Mutating a minibinder against a VbhA antitoxin domain

The target is an antitoxin VbhA domain-containing protein from Rathayibacter.

Target sequence: MSFNSRRWQVRTIVARVQATAAVGTAGLDTAARADRKLEILRIADGVDAGRVSNDEAVAAFERLAEELRPHSEGSLGSAGC

Starting binder sequence: MKYKKVSFDELIEEAKKYKGNLNIIAYGEGDYLLIIIAFKIGDEYPVLTIDIEMEVEEEDLKEIAEELKNMFSSYINVNVTVLKEER

Co-folded model of the target and the binder:
């Protein structure tokens, strides 16, 4: 319930955008992609409820995006060698 | 014309290579937020599209677009379009 308007700082929204893009373009199977999408929604629900600060949310979104960077499992077997 | 879906990291890497104009469209309608980031390279069109179900005010939408612009403006010229639809 969003009764107090500015729970989402712009930086937090941008971090969510980056994490959403990472989940959408990562080389994940359907179950793994769904799991990552749910994690994004869980973080977002925490921000909406005031349980997760903007600093905490940014860190969580950035960690999620970092875990999905192309160099992860998807790039190990074929990465430029 | 050929569209190429890219991640944020890939888009940044493409932007570092090319000296053109990157277009950012930040669009809000109701509780729907759409971000499109794209530019043209020859016959290819690297594009990133993000859909988020989130209620954003027009001022927030402008600030989001500005933050996204700042990510790229060291590498490439950025044009920003912000649209907020209520009706």
């Amino acid at each position: 319930m969003s009764f107090n308007s500015r729970r989402w700082q712009v930086r937090t929204i941008v971090a969510r955008v980056q994490a959403t893009a990472a989940v959408g373009t990562a080389g994940l199977d359907t179950a793994a992609r769904a799991d990552r999408k749910l994690e994004i929604l869980r973080i977002a629900d925490g921000v909406d409820a005031g349980r997760v600060s903007n600093d905490e949310a940014v860190a969580a979104f950035e960690r999620l995006a970092e875990e999905l960077r192309p160099h992860s499992e998807g790039s190990l077997g074929s990465a430029g060698c | 014309m050929k569209y190429k879906k890219v991640s944020f990291d890939e888009l940044i890497e493409e932007a570092k290579k090319y000296k053109g104009n990157l277009n950012i469209i930040a669009y809000g309608e109701g509780d729907y937020l759409l971000i499109i980031i794209a530019f043209k390279i020859g016959d290819e069109y690297p594009v990133l599209t993000i859909d988020i179900e989130m209620e954003v005010e027009e001022e927030d939408l402008k600030e989001i677009a500005e933050e996204l612009k700042n990510m790229f403006s060291s590498y490439i010229n950025v044009n920003v379009t912000v649209l907020k639809e209520e009706r």

All structures and outcomes described here are computed predictions, and none has been measured.

The first variant changes the binder's Leu68 to Gln and Met71 to Phe, both in its second helix. Leu68 grazes target Val14, while Met71 rests against target Val14 and Gln18. Following these mutations, the complex is predicted to be less stable than with the starting design, which remains the current lead. No reliable binding pose emerges. A polar amide and a rigid ring may fit poorly beside the target's valine, though either could be responsible.

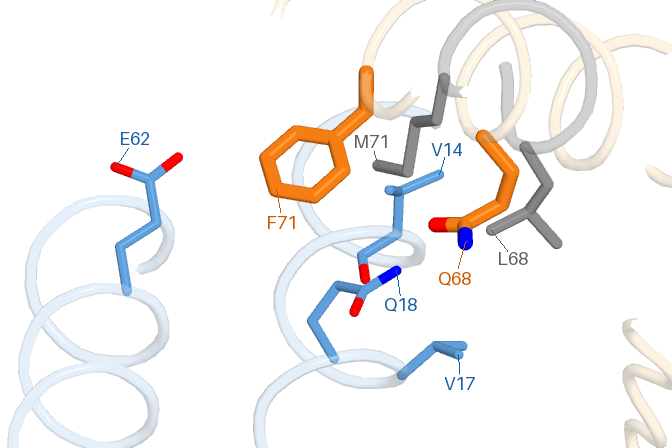
Leu68 to Gln and Met71 to Phe near target Val14, Val17 and Gln18, with old side chains gray, new ones orange and target residues blue. Only one of the repeated predictions is pictured each time, with dashes for its possible hydrogen bonds; some don't hold up in repeat predictions, and the text doesn't count them.

Next, Ile35 to Thr alters a third-strand binder residue that lightly brushes target Val17. This variant shows reduced predicted binding. Thr35 makes no lasting target contact, the pose shifts, and binder Ser7 leaves target Thr25. Even this light contact seems to need a nonpolar side chain.

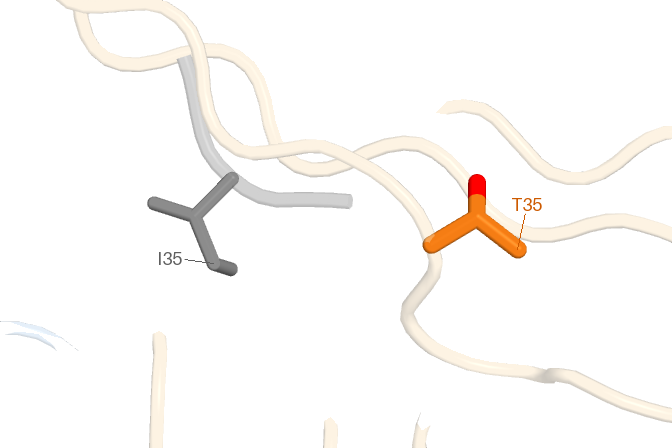
Ile35 to Thr, with the old binder laid onto the new pose.

Another variant combines Leu48 to Tyr, Met54 to Phe and Ile64 to Leu. Leu48, in the fourth strand, touches target Ala21; Met54, in a loop, lies against target Trp8, Ile13 and Arg16; and helical Ile64 meets target Val10 and Ile13. If tested, this variant should come out behind the current lead. Its placement on the target is uncertain. All the new side chains are largely hydrophobic, so shape probably matters too.

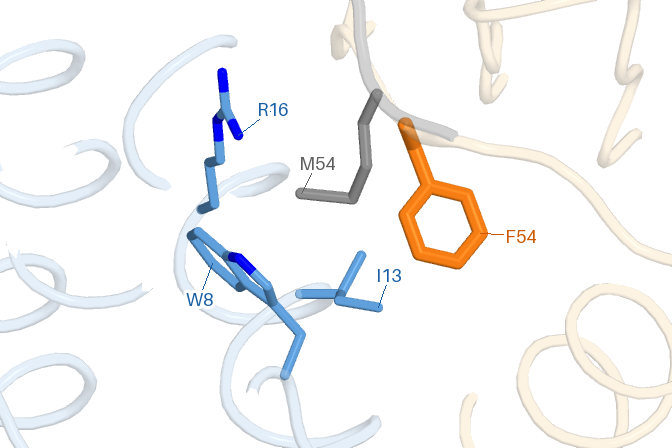
Met54 to Phe on the earlier pose, with target Trp8, Ile13 and Arg16.

Lys5 to Tyr, Met54 to Asp and Asp60 to Leu come next. First-strand Lys5 skims target Gly24 and Thr25, Met54 covers the patch around target Trp8, and helical Asp60 forms a salt bridge with target Arg6. Incorporating these mutations is expected to reduce affinity sharply. The model finds no convincing pose. Plausible costs are a charge on a greasy patch and the removal of an ion pair.

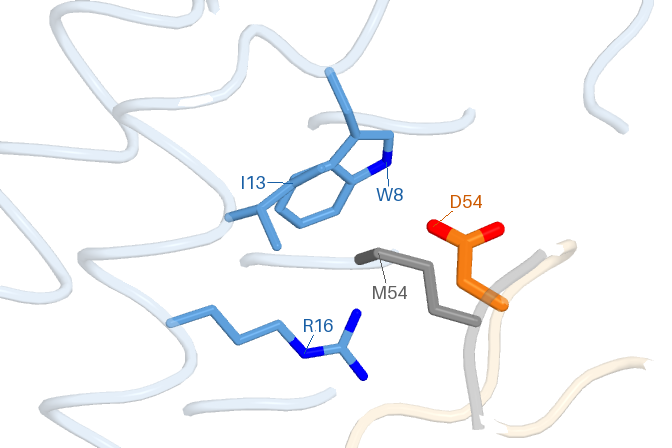
Met54 to Asp on the earlier pose, with target Trp8, Ile13 and Arg16.

The next variant carries Val56 to Ile, Asp60 to Glu and Glu63 to Asp. Loop residue Val56 grazes target Ile13, Asp60 pairs with target Arg6, and helical Glu63 leans on target Val10. In simulations, this variant is predicted to bind far less favorably than the current lead, with no dependable pose. Every charge is preserved, which suggests that side-chain reach or helix stability matters here.

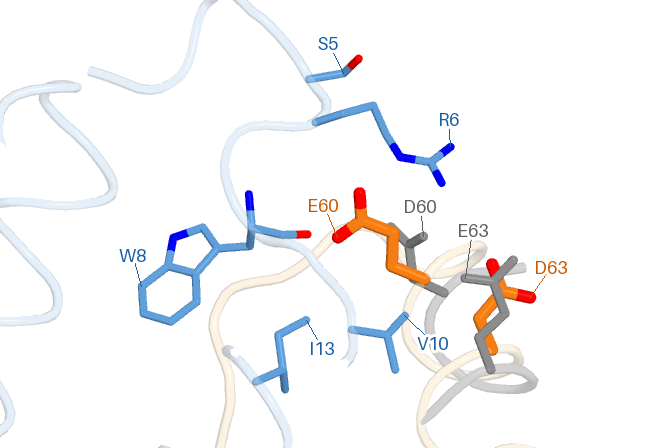
Asp60 to Glu and Glu63 to Asp on the earlier pose, near target Arg6, Val10 and Ile13.

Ile64 to Glu, made alone, replaces the binder side chain that nestles against target Val10 and Ile13. Following this mutation, the modelled complex is much less stable. The binder finds no clear position, most likely because a carboxylate between these hydrocarbon side chains would give up water without gaining a polar partner.

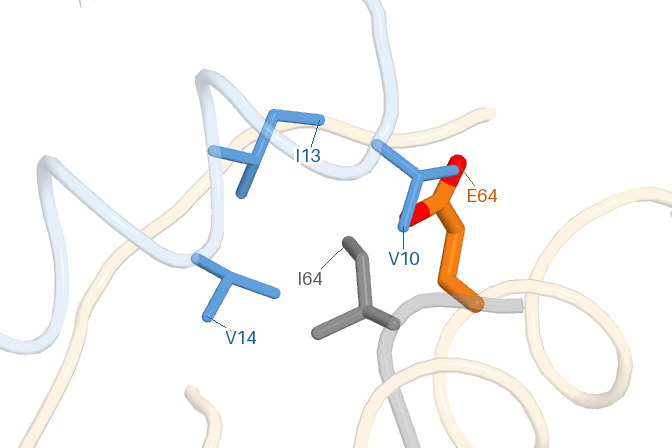
Ile64 to Glu on the earlier pose, with target Val10, Ile13 and Val14.

Ile50 to Val shortens a fourth-strand binder residue that sits against target Val17 and Thr20. This variant shows improved predicted binding and becomes the current lead. Val50 keeps those partners and adds target Ala21, while binder Phe8 now reaches target Val17. Removing one carbon may let the target helix settle more snugly against a surface that stays nonpolar.

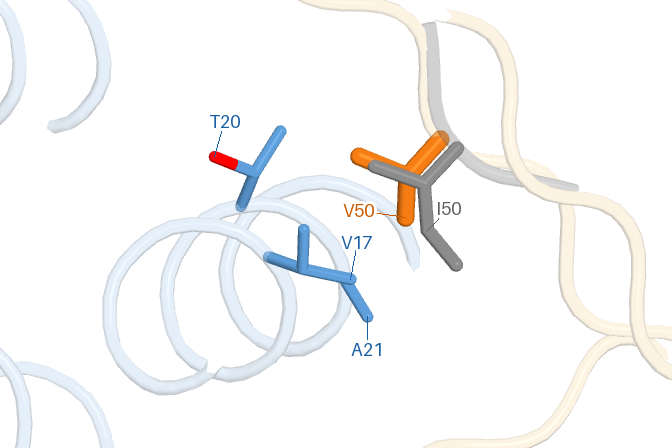
Ile50 to Val, with target Val17, Thr20 and Ala21.

Phe8 to Lys, Leu48 to Ile and Val50 to Thr are then made together. Phe8, in the first helix, covers target Val17, Gln18 and Ala21. Leu48 also touches target Ala21, and Val50 spans target Val17, Thr20 and Ala21. If tested, this variant should fall far behind the current lead. Lys8 and Ile48 disengage, and Thr50 retains only target Thr20. The pose shifts, bringing binder Phe39 and Leu68 onto the target but breaking the salt bridge from binder Asp9 to target Arg69. Lost hydrophobic cover is the likely cause.

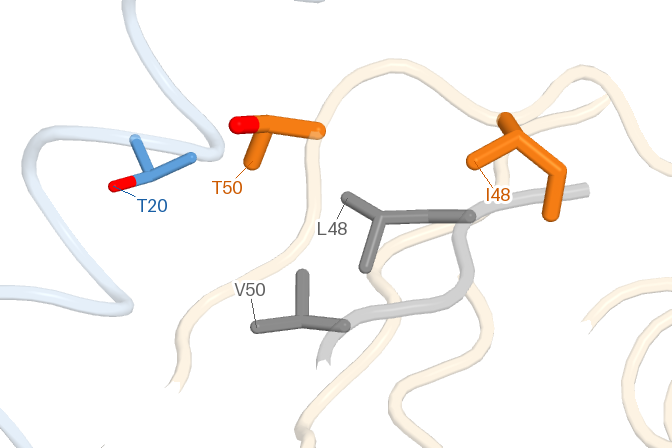
Val50 to Thr and Leu48 to Ile near target Thr20, with the old binder laid onto the new pose.

The next mutations are Thr49 to Ile, Glu53 to Asp and Glu67 to Ile. In the fourth strand, Thr49 has no regular target contact and Glu53 brushes target Arg16; helical Glu67 lies against target Val14. Incorporating them is predicted to reduce affinity greatly. No trustworthy pose is found, so the cause is unclear, although a branched isoleucine may suit the helix less well than glutamate.

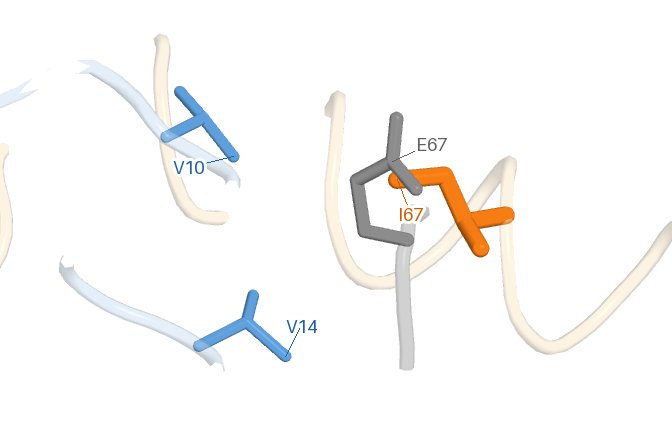
Glu67 to Ile on the earlier pose, with target Val10 and Val14.

Met54 to Ile and Glu55 to Leu alter neighbors in a binder loop. Met54 touches target Trp8, Ile13 and Arg16, whereas Glu55 has no persistent partner. In simulations, this variant is computed to bind much less favorably than the current lead, and its pose is unresolved. Isoleucine may lack methionine's flexible reach, though Leu55 could also contribute.

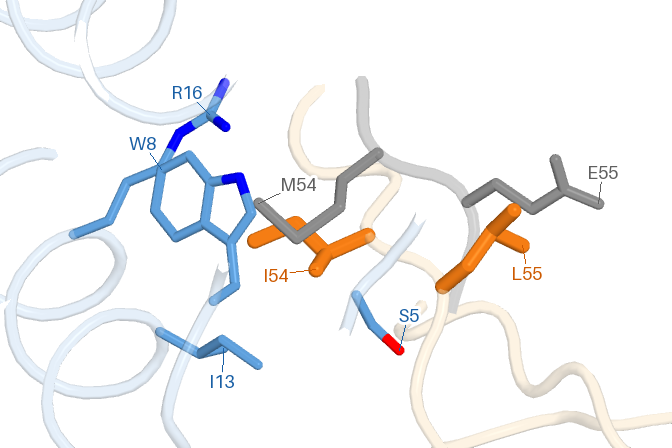
Met54 to Ile and Glu55 to Leu, near target Trp8, Ile13 and Arg16.

Another variant joins Lys5 to Glu, Ile35 to Val and Leu48 to Glu. Lys5 skims target Gly24 and Thr25, Ile35 now sits against target Val17, and Leu48 meets target Ala21. Following these mutations, the complex is computed to be less stable. Glu5 loses contact, Val35 keeps target Val17, and Glu48 touches target Thr20 and forms a salt bridge with target Lys37. The pose shifts: binder Phe8 leaves target Val17 and Gln18, and binder Asp9 leaves target Arg69. The new ion pair and some fresh packing elsewhere apparently cannot repay those losses.

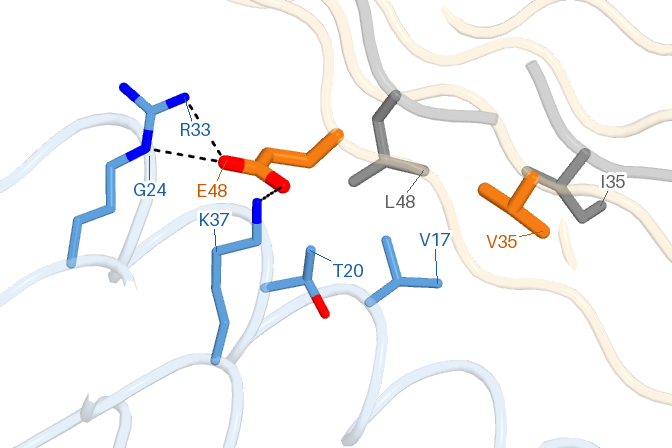
Leu48 to Glu and Ile35 to Val near target Val17, Thr20 and Lys37, with the old binder laid onto the new pose.

Met54 to Glu and Glu63 to Arg change the binder residues lying against target Trp8, Ile13 and Arg16, and against target Val10, respectively. This variant shows greatly reduced modelled binding, without a credible pose. Glu54 could in principle pair with target Arg16, but it probably covers the tryptophan and isoleucine poorly. The charge reversal at binder position 63 may add to the cost.

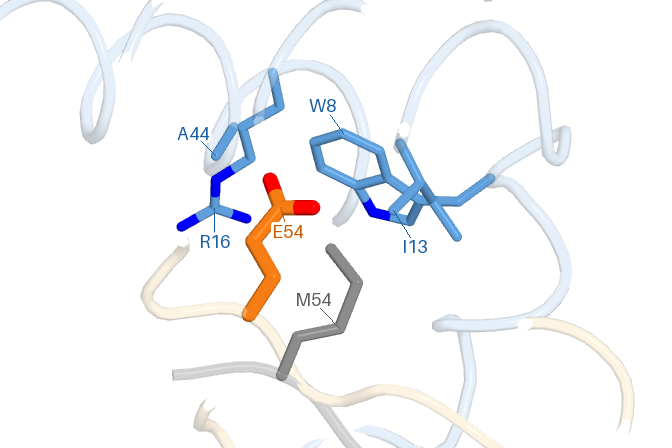
Met54 to Glu on the earlier pose, with target Trp8, Ile13 and Arg16.

Ser7 to Asn comes with Glu29 to Lys. Ser7, in a binder loop, grazes target Thr25, while second-strand Glu29 makes no lasting contact. If tested, this variant should come out ahead, so it becomes the current lead. Asn7 lies against target Ala21 and Thr25 and hydrogen-bonds to the latter, which binder Lys5 now also rests on. Lys29 stays clear. The longer amide offers a plausible explanation, but the two mutations are not separated.

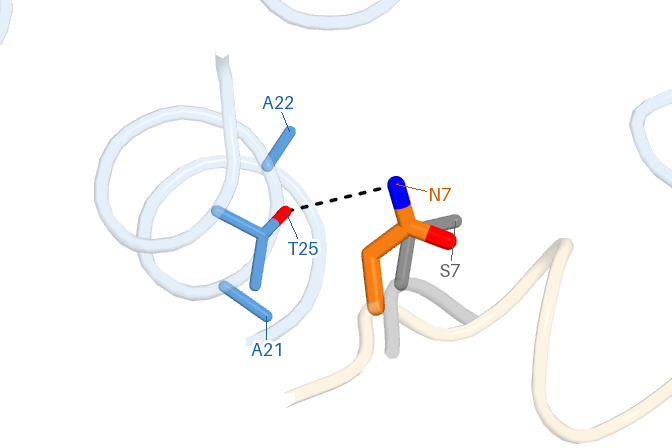
Ser7 to Asn, with target Ala21, Ala22 and Thr25.

Lys5 to Phe, Glu44 to Val and Glu57 to Ser follow. Lys5 now rests on target Gly24 and Thr25 and hydrogen-bonds to the glycine's backbone; fourth-strand Glu44 and loop residue Glu57 have no steady partners. Incorporating these mutations is expected to reduce affinity substantially. Phe5 only skims the target, and Val44 and Ser57 remain out of contact. The pose shifts, adding some packing but costing binder Asn7 its hydrogen bond and binder Phe8 its hold on target Val17 and Gln18. A ring unable to replace lysine's hydrogen bond may contribute.

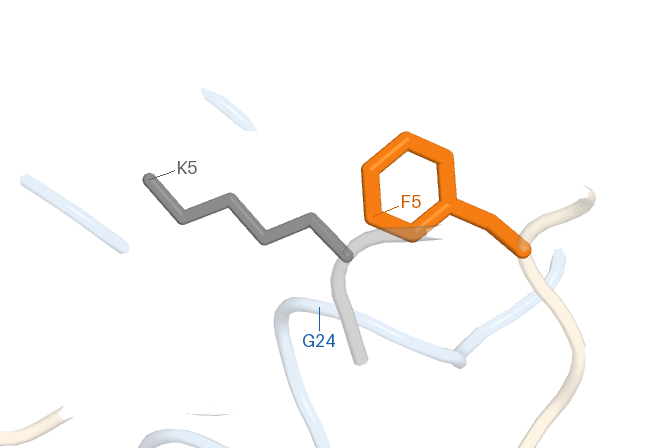
Lys5 to Phe near target Gly24, with the old binder laid onto the new pose.

The next variant combines Leu48 to Ile, Glu53 to Asp and Glu86 to Pro. Leu48 touches target Ala21, Glu53 brushes target Arg16, and Glu86, near the binder's end, has no regular partner. In simulations, this variant is predicted to bind more favorably than the current lead, and so replaces it. Ile48 only grazes target Ala21, Asp53 and Pro86 make no steady contact, and binder Asn7 loses its packing and hydrogen bond with target Thr25. The contacts do not explain the gain. Ile48 and Asp53 both appeared in earlier losing variants, showing why a group's result cannot be assigned to each member.

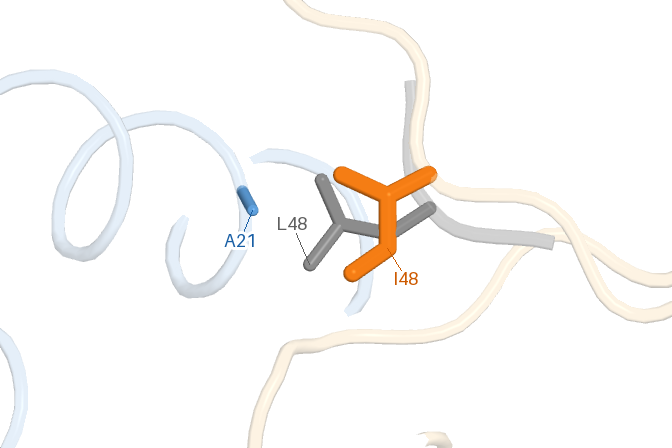
Leu48 to Ile, with target Ala21.

Met1 to Pro, Glu57 to Ser and Ile76 to Val all affect binder loop residues without lasting target contacts. Following these mutations, the complex is predicted to be more stable, and this variant becomes the current lead. The new residues also stay off the target, and binder Lys5 loses its packing on target Thr25. Again, the contacts offer no explanation.

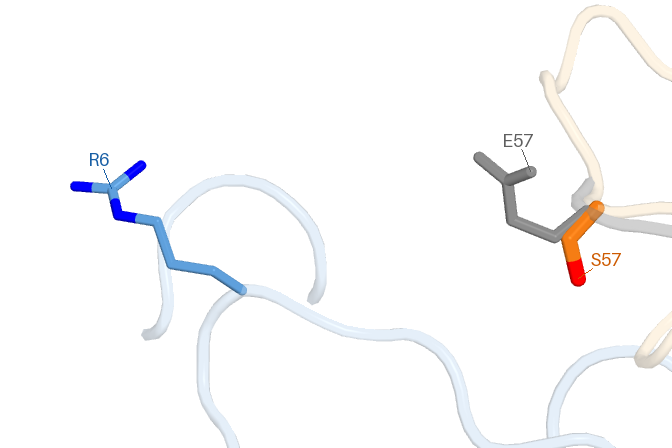
Glu57 to Ser, with target Arg6.

Val56 to Met and Glu67 to Arg replace binder residues that graze target Ile13 and lie against target Val14, respectively. This variant shows much weaker predicted binding. Met56 packs against target Ile13 and Arg67 keeps target Val14, but the pose shifts. Binder Ile37 and Ile48 gain contacts, while binder Phe8, Val50 and Ile52 lose target Val17, Ala21 and Arg16, respectively. The longer side chains may push the binder out of register.

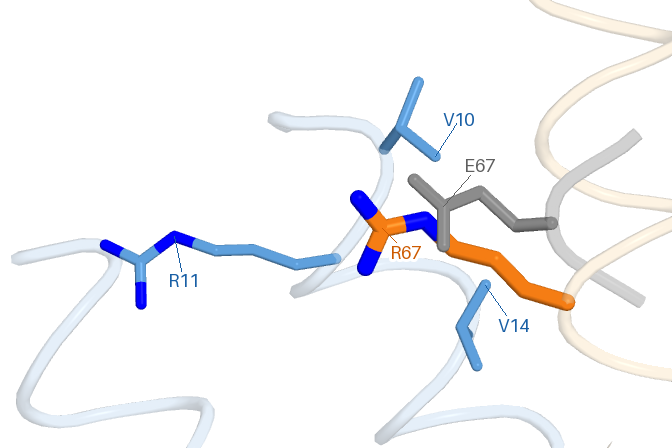
Glu67 to Arg, with target Val10, Arg11 and Val14.

Asn7 to Ser, Val50 to Ile and Met71 to Ile are made together. Asn7 now brushes target Ala21, Ala22 and Thr25, Val50 spans target Val17, Thr20 and Ala21, and Met71 rests on target Gln18. If tested, this variant should come out behind the current lead. Ser7 merely grazes target Thr25, and Ile71 skims target Val14 and Gln18. Ile50 keeps valine's partners, but binder Ile52 loses target Val17. This fits a preference for the smaller residue at position 50, without isolating it.

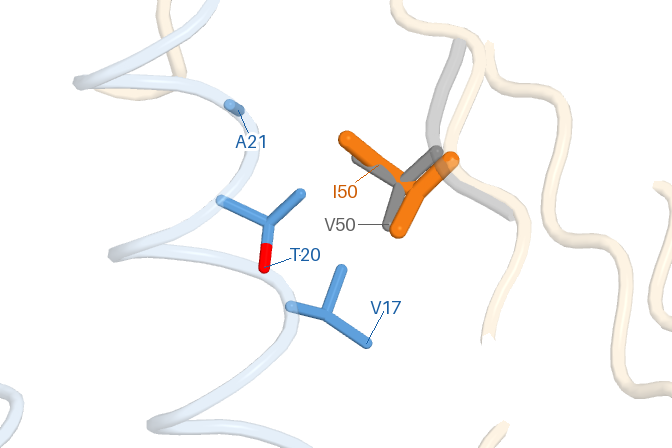
Val50 to Ile, with target Val17, Thr20 and Ala21.

The best design overall carries Met1 to Pro, Ser7 to Asn, Glu29 to Lys, Leu48 to Ile, Ile50 to Val, Glu53 to Asp, Glu57 to Ser, Ile76 to Val and Glu86 to Pro. It is predicted to bind far better than the starting design, with a confidently modelled interface.

Final binder sequence: PKYKKVNFDELIEEAKKYKGNLNIIAYGKGDYLLIIIAFKIGDEYPVITVDIDMEVSEEDLKEIAEELKNMFSSYVNVNVTVLKEPR

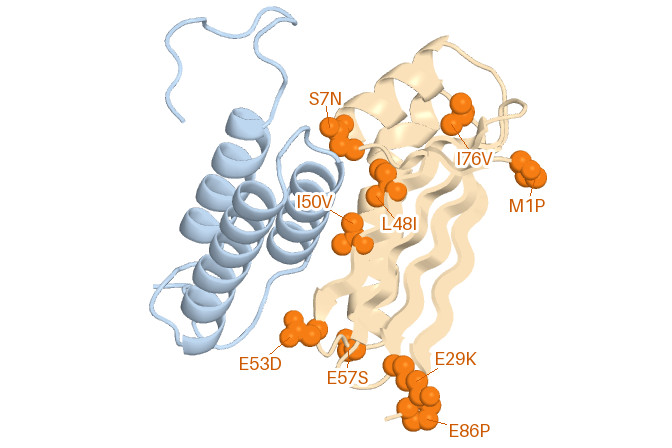
The final complex, with the target pale blue, the binder pale orange and the side chains that differ from the start as orange spheres.

The predictions favor close, nonpolar cover along the target helix from Val10 to Ala21. Binder Phe8, Ile35, Val50 and Ile52 surround target Val17, and binder Ile64 covers target Val10 and Ile13. Single mutations give the firmest guidance: valine over isoleucine at position 50, no threonine at 35 and no glutamate at 64. Flexible Met54 appears well suited to target Trp8, Ile13 and Arg16, since every variant replacing it fares worse, though always alongside other mutations.

Around this core, the predictions favor keeping binder Asp9 paired with target Arg69, Met71 against target Gln18, and the acidic Asp60, Glu63 and Glu67 beside target Val10 and Val14. They disfavor charges on the hydrophobic patches, and extra contacts that come at the price of displacing binder Phe8 from target Val17.